Reshaping an antibody against a DUF86 protein

The starting design is an antibody Fv set against a largely helical site on a DUF86 domain-containing protein from Cruoricaptor ignavus. All structures and binding outcomes here are predictions, with no experimental measurements behind them.

Target: MKPEDEARLQHILDSADKILEIYSEVDFRKFSEDWRSQDLMIRHFEIIGEAAKHLSEELRNEYDDVEWRAVMGMRNLLIHQYFEVDVATVWNTVSWDLKPFKQKIEGILAKENKA

Starting design: VH: EVQLQQSGADLVKPGASVKLSCTASGFTSIIPLFHWVKQRPEQGLEWIGRIYPEQEYTKYDPKFQGKATITTDTSSNTAYLQLSSLTSEDTAVYYCASGSSFFNFSFDYWGQGTSVTVSS VL: DIQMTQSPASLSASVGETVTITCRASGNTYDAFAWYQQKQGKSPQLLVYSADNLADGVPSRFSGSGSGTQYSLKINSLQPEDFGSYYCQHYWRIRVTFGGGTKLEIK

H: and L: mark the binder's heavy and light chains, each numbered sequentially; residues without a prefix are the target's. In the third heavy-chain loop, H:Phe102 lies against Thr89, Asn92, Thr93 and Trp96, while H:Phe103 meets Ala70, Val71 and Met74. The second heavy-chain loop spans Phe28, Asp86 and Asn92, and the light chain reaches Arg69 and Asn76. Each variant is built on and compared with the reference, the best design so far.

How do H:S29F, H:Q55F and H:S100Y alter the way the binder recognises the target? Predicted recognition worsens. The new rings at H:29 and H:55 find Trp96 and Trp91, but hydrogen bonds go: H:Gln55's to Asn92 and H:Ser100's backbone bond with Trp96. The pose shifts, and the added aromatic contact apparently fails to compensate.

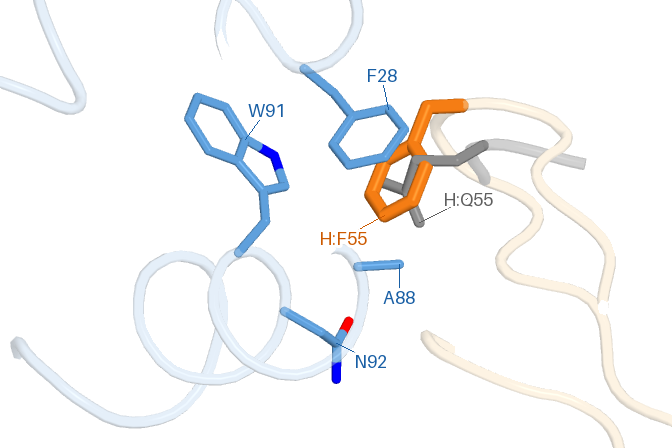
H:Q55F beside Phe28, Trp91 and Asn92, with the old side chain gray, the new one orange and the target's residues blue. The close-ups each come from a single predicted structure, whose polar contacts are dashed; the text counts only contacts that most of the models share.

If H:N104S and L:Y91N were made, would binding suffer? Probably, the prediction suggests. Neither original residue has much target contact, yet H:Tyr52 loses its hydrogen bond to Asp86 and H:Phe27 leaves Trp96. Any harm may be indirect, through altered loop support.

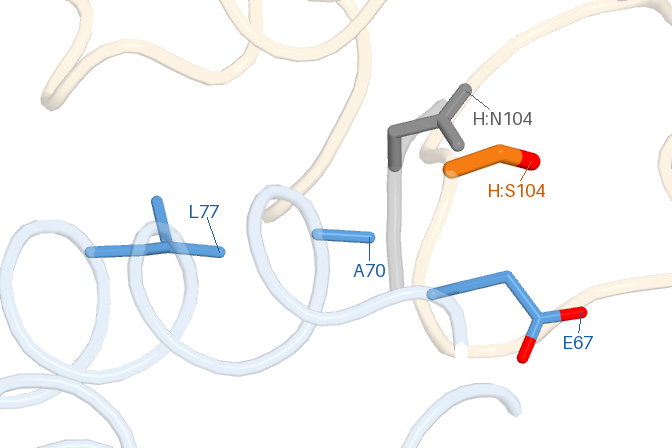
H:N104S with Glu67, Ala70 and Leu77.

Does binding survive H:F103D and H:N104E intact? No, it is predicted to weaken greatly, and no reliable pose emerges. H:Phe103 had occupied a mostly nonpolar patch bordered by Asp97, and H:Asn104 had grazed Glu67. Two carboxylates here plausibly combine lost hydrophobic contact with charge repulsion.

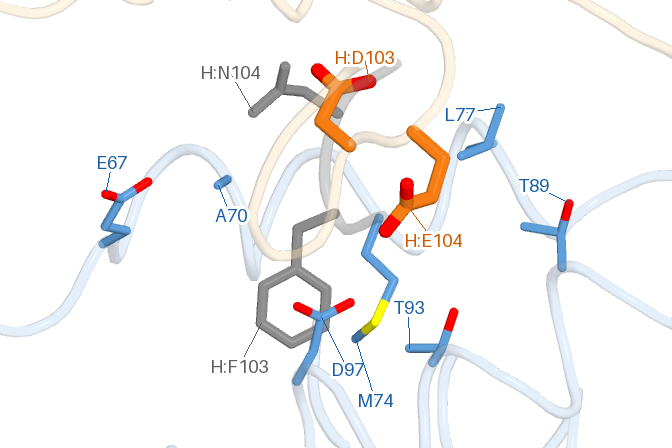
H:F103D and H:N104E with Glu67, Ala70, Met74 and Asp97.

Can you tell me whether L:S50Y damages the interface? No damage is predicted; it likely benefits binding. The serine had no lasting contact, whereas the tyrosine lies along Arg69, Ala70 and Gly73 and makes a backbone hydrogen bond with Arg69. Small alanine and glycine residues presumably leave room for a ring against the helix. This variant becomes the reference.

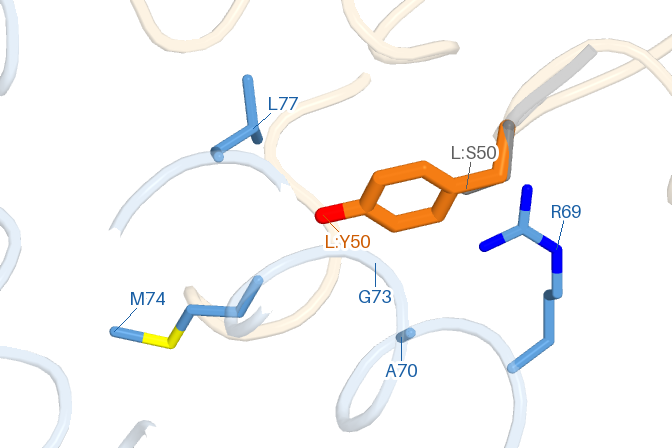
L:S50Y with Arg69, Ala70 and Gly73.

How does L:R93D alter recognition? It worsens in the model. The arginine had hydrogen-bonded to Gln81 and rested against Glu84. Aspartate gives up that bond and puts a negative charge near Glu84, a likely source of repulsion.

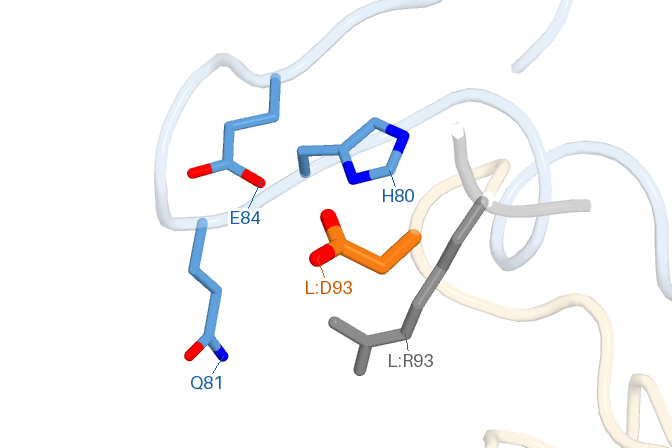
L:R93D with His80, Gln81 and Glu84.

If H:F102L and H:F103W were made, would binding suffer? No, it is expected to hold steady. Leucine keeps most of the old ring's contacts but loses Thr89, while the larger tryptophan adds Leu98. Elsewhere, L:Tyr50 loses its bond with Arg69. Gains and losses may cancel, and the reference stays.

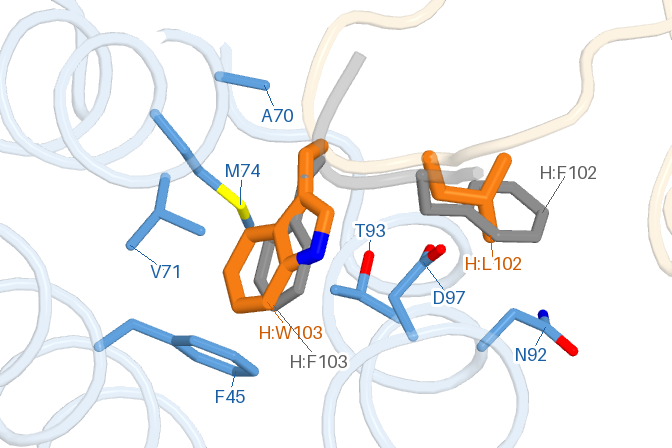
H:F103W and H:F102L with Phe45, Met74, Asn92 and Thr93.

Does binding survive H:Y57Q and L:Y30V intact? No, predicted binding weakens. Glutamine still touches Phe28 and Ala88, as the tyrosine did. On the light chain, valine keeps His80 and gains Leu77, but loses Gln81 and the backbone hydrogen bond with Asn76. That makes L:Y30V the likelier cause, though it is not tested alone.

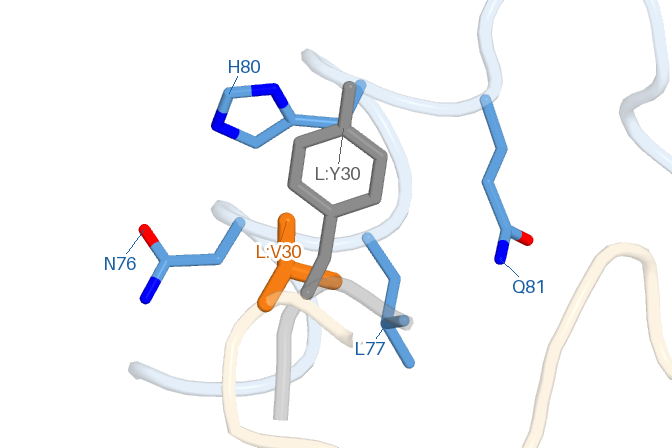
L:Y30V with Asn76, Leu77, His80 and Gln81.

Do H:Q55R and H:F105T damage the interface? Yes, computed binding suffers badly. Arginine retains Phe28 but loses Trp91 and the hydrogen bond to Asn92, perhaps being too long for that spot. Threonine drops the phenylalanine's contact with Thr89, and H:Phe27 and H:Pro32 both leave Trp96. Either change could be responsible.

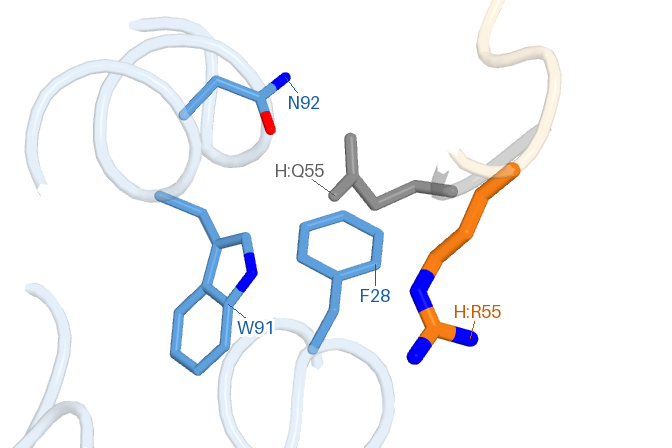
H:Q55R with Phe28, Trp91 and Asn92.

How do H:I30V, H:K59W and L:D52L alter recognition? Predicted recognition worsens. H:30 only brushes Trp96 either way. Tryptophan scarcely reaches Asp86, which the lysine had contacted, and leucine loses the aspartate's faint contact with Arg69. Removing charges that complement the target may contribute, as may lost packing along the second heavy-chain loop.

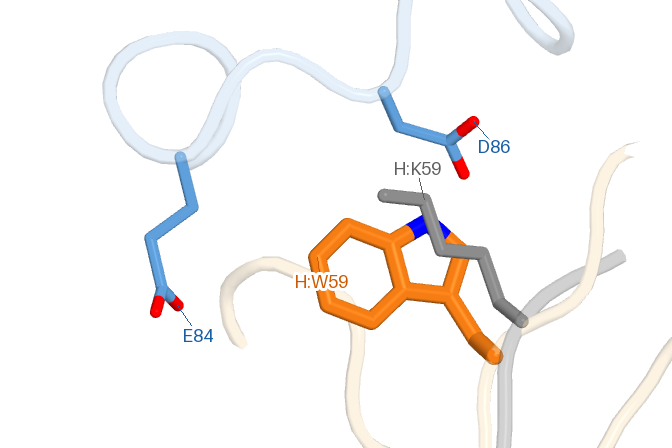
H:K59W with Glu84 and Asp86.

If H:Q55D were made, would binding suffer? Yes, severely, according to the prediction, which yields no dependable pose. Glutamine had fitted against Phe28 and Trp91 while hydrogen-bonding to Asn92. Aspartate is shorter, charged and costly to shield from water. Together with the phenylalanine and arginine variants, this lone change suggests the spot needs a neutral amide of glutamine's reach.

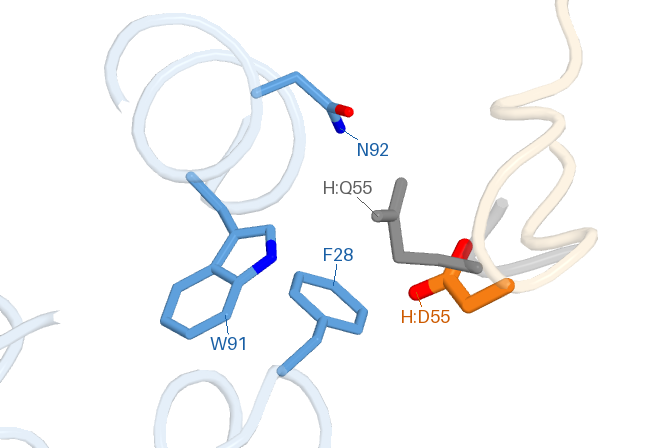
H:Q55D laid onto the earlier design's pose, with Phe28, Trp91 and Asn92.

Does binding survive H:F27L, H:F103W and H:F105Q intact? Yes, and it is predicted to improve. Tryptophan keeps the phenylalanine's contacts and adds Leu98, while glutamine preserves the contact with Thr89. H:Leu27 lets go of Trp96, but H:Ile30 now leans on it. Fuller packing at H:103 may help, although H:F103W brought no net gain alongside H:F102L. All three changes enter the reference.

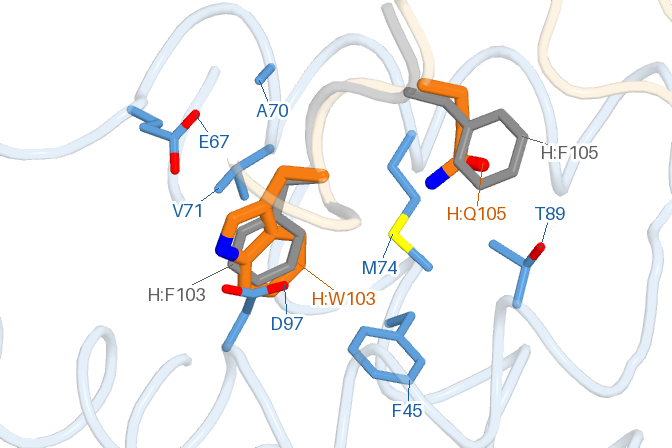
H:F103W and H:F105Q with Phe45, Val71, Met74, Thr89 and Asp97.

Can you tell me whether H:Y57D and H:F102V damage the interface? The model says no: binding likely benefits. Valine keeps Thr89, Asn92, Thr93, Trp96 and the backbone hydrogen bond with Asp97, and H:Trp103 gains its own backbone bond with Asp97. Perhaps the smaller neighbour lets the loop settle. Aspartate retains Phe28 and Ala88 but sits near the like-charged Asp86, which H:Tyr52 releases, so the contacts offer no clear benefit from it. Both changes join the reference.

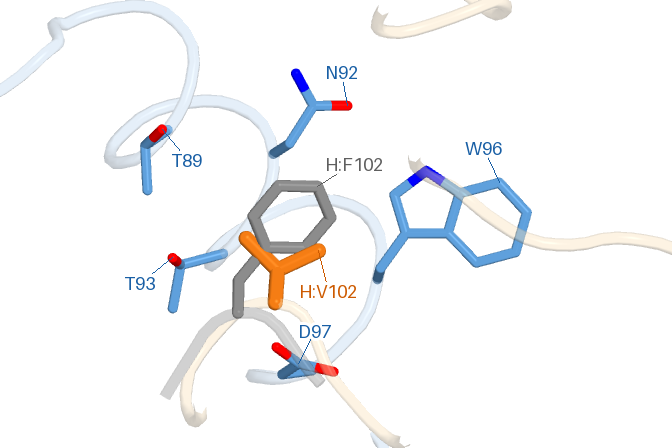
H:F102V with Thr89, Asn92, Thr93, Trp96 and Asp97.

How do H:Y52P, H:N104T and L:W92S alter recognition? It worsens sharply in the prediction. Proline loses the tyrosine's hydrogen bond to Thr89 and hardly touches Ala88 or Asn92. Serine abandons the tryptophan's contacts with Met74, Leu77 and Thr89, while H:104 stays marginal. Losing two well-packed rings is the likely explanation, their shares unknown.

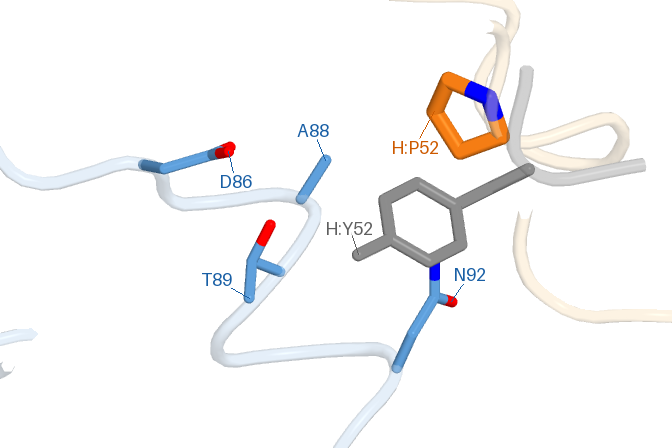
H:Y52P with Asp86, Ala88, Thr89 and Asn92.

If H:I30D and H:S101L were made, would binding suffer? No, modelled binding holds steady, and the reference is kept. Aspartate touches Trp96 as isoleucine did. Leucine trades the serine's hydrogen bond to Glu67 for packing against Glu67 and Asp97, in what may be an even exchange.

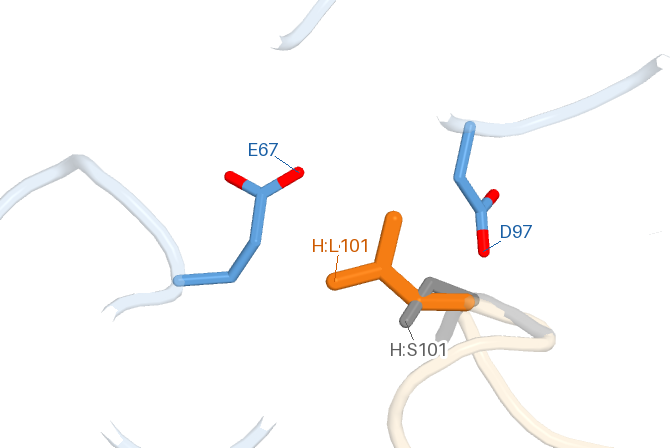
H:S101L with Glu67 and Asp97.

Does binding survive H:Y52H and L:Y30N intact? No, it is expected to weaken. Histidine hydrogen-bonds to Thr89 and Asn92 but no longer packs against them. Asparagine loses His80, Gln81 and the backbone bond with Asn76. The pose shifts and H:Trp103 leaves Phe45, suggesting that new polar contacts do not replace the tyrosines' broad surfaces.

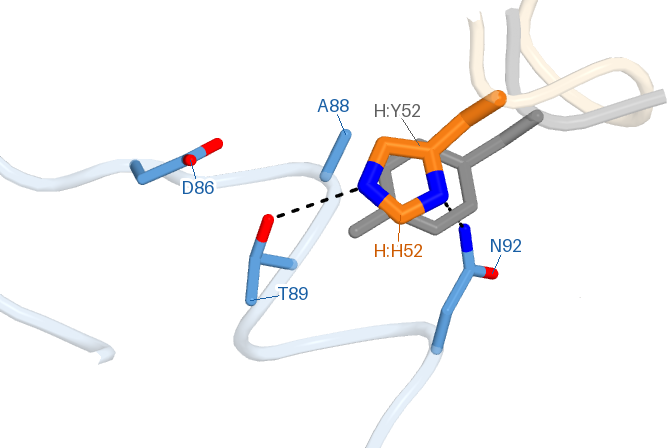
H:Y52H with Asp86, Ala88, Thr89 and Asn92.

Does H:S100I damage the interface? No, predicted binding likely holds. Serine only skimmed Glu67 and isoleucine has no persistent contact, so the added bulk seems to find nothing to grip. The reference stands.

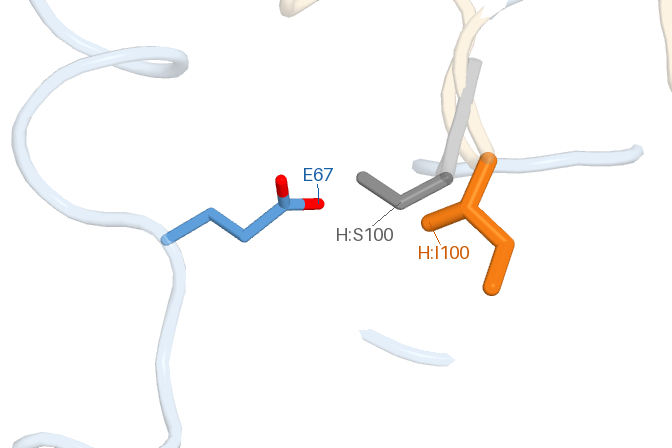
H:S100I with Glu67.

How do H:I30T, H:I31A and H:P32S alter recognition? Computed recognition is essentially unchanged. Threonine and serine still rest against Trp96, and H:31 remains barely in touch. H:Glu54 gains a hydrogen bond to Ser95 without evident net benefit. This stretch appears to accept smaller side chains, and the reference is retained.

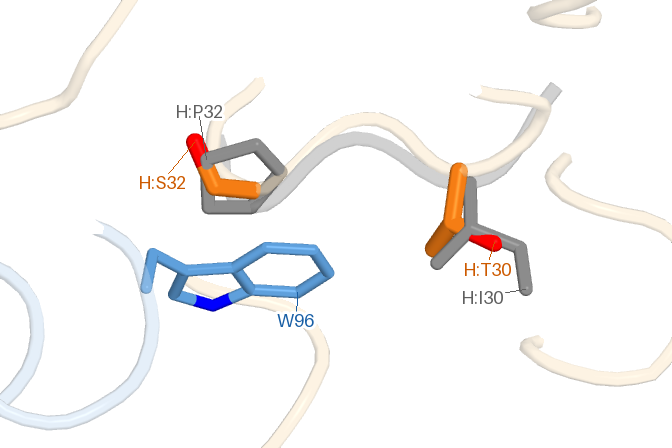
H:I30T and H:P32S with Trp96.

The best design overall carries L:S50Y, H:F27L, H:F103W, H:F105Q, H:Y57D and H:F102V. It is predicted to bind far better than the start, with a confidently modelled interface.

Final design: VH: EVQLQQSGADLVKPGASVKLSCTASGLTSIIPLFHWVKQRPEQGLEWIGRIYPEQEDTKYDPKFQGKATITTDTSSNTAYLQLSSLTSEDTAVYYCASGSSVWNQSFDYWGQGTSVTVSS VL: DIQMTQSPASLSASVGETVTITCRASGNTYDAFAWYQQKQGKSPQLLVYYADNLADGVPSRFSGSGSGTQYSLKINSLQPEDFGSYYCQHYWRIRVTFGGGTKLEIK

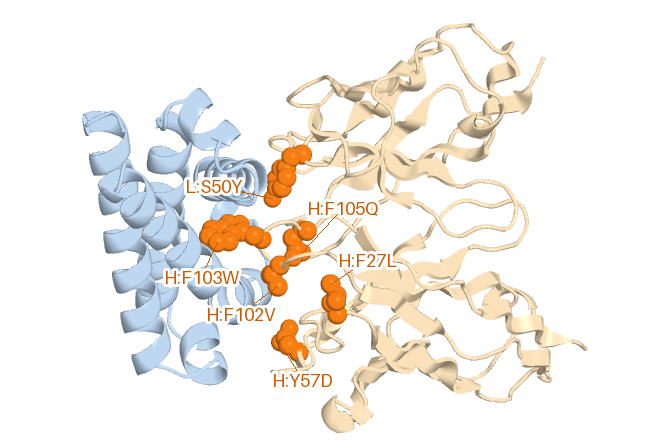
The final complex, with the target pale blue, the binder pale orange and side chains that differ from the start as orange spheres.

What does this target want from a binder? The predictions favor a large aromatic at H:103, against Phe45, Val71, Met74 and their neighbours, with room for a smaller hydrophobic residue at H:102. Single changes give the clearest support to tyrosine at L:50 along Arg69 to Gly73, glutamine at H:55 by Phe28, Trp91 and Asn92, and arginine over aspartate at L:93. Combined changes suggest keeping the rings of H:Tyr52, L:Tyr30 and L:Trp92, whereas H:30 to H:32 and H:101 look tolerant, as does H:100 with isoleucine.

The predictions argue against acidic residues at H:55, at L:93 or together at H:103 and H:104, and against shrinking those three rings. Charge has to be judged locally, since the best design accommodates H:Asp57 close to Asp86.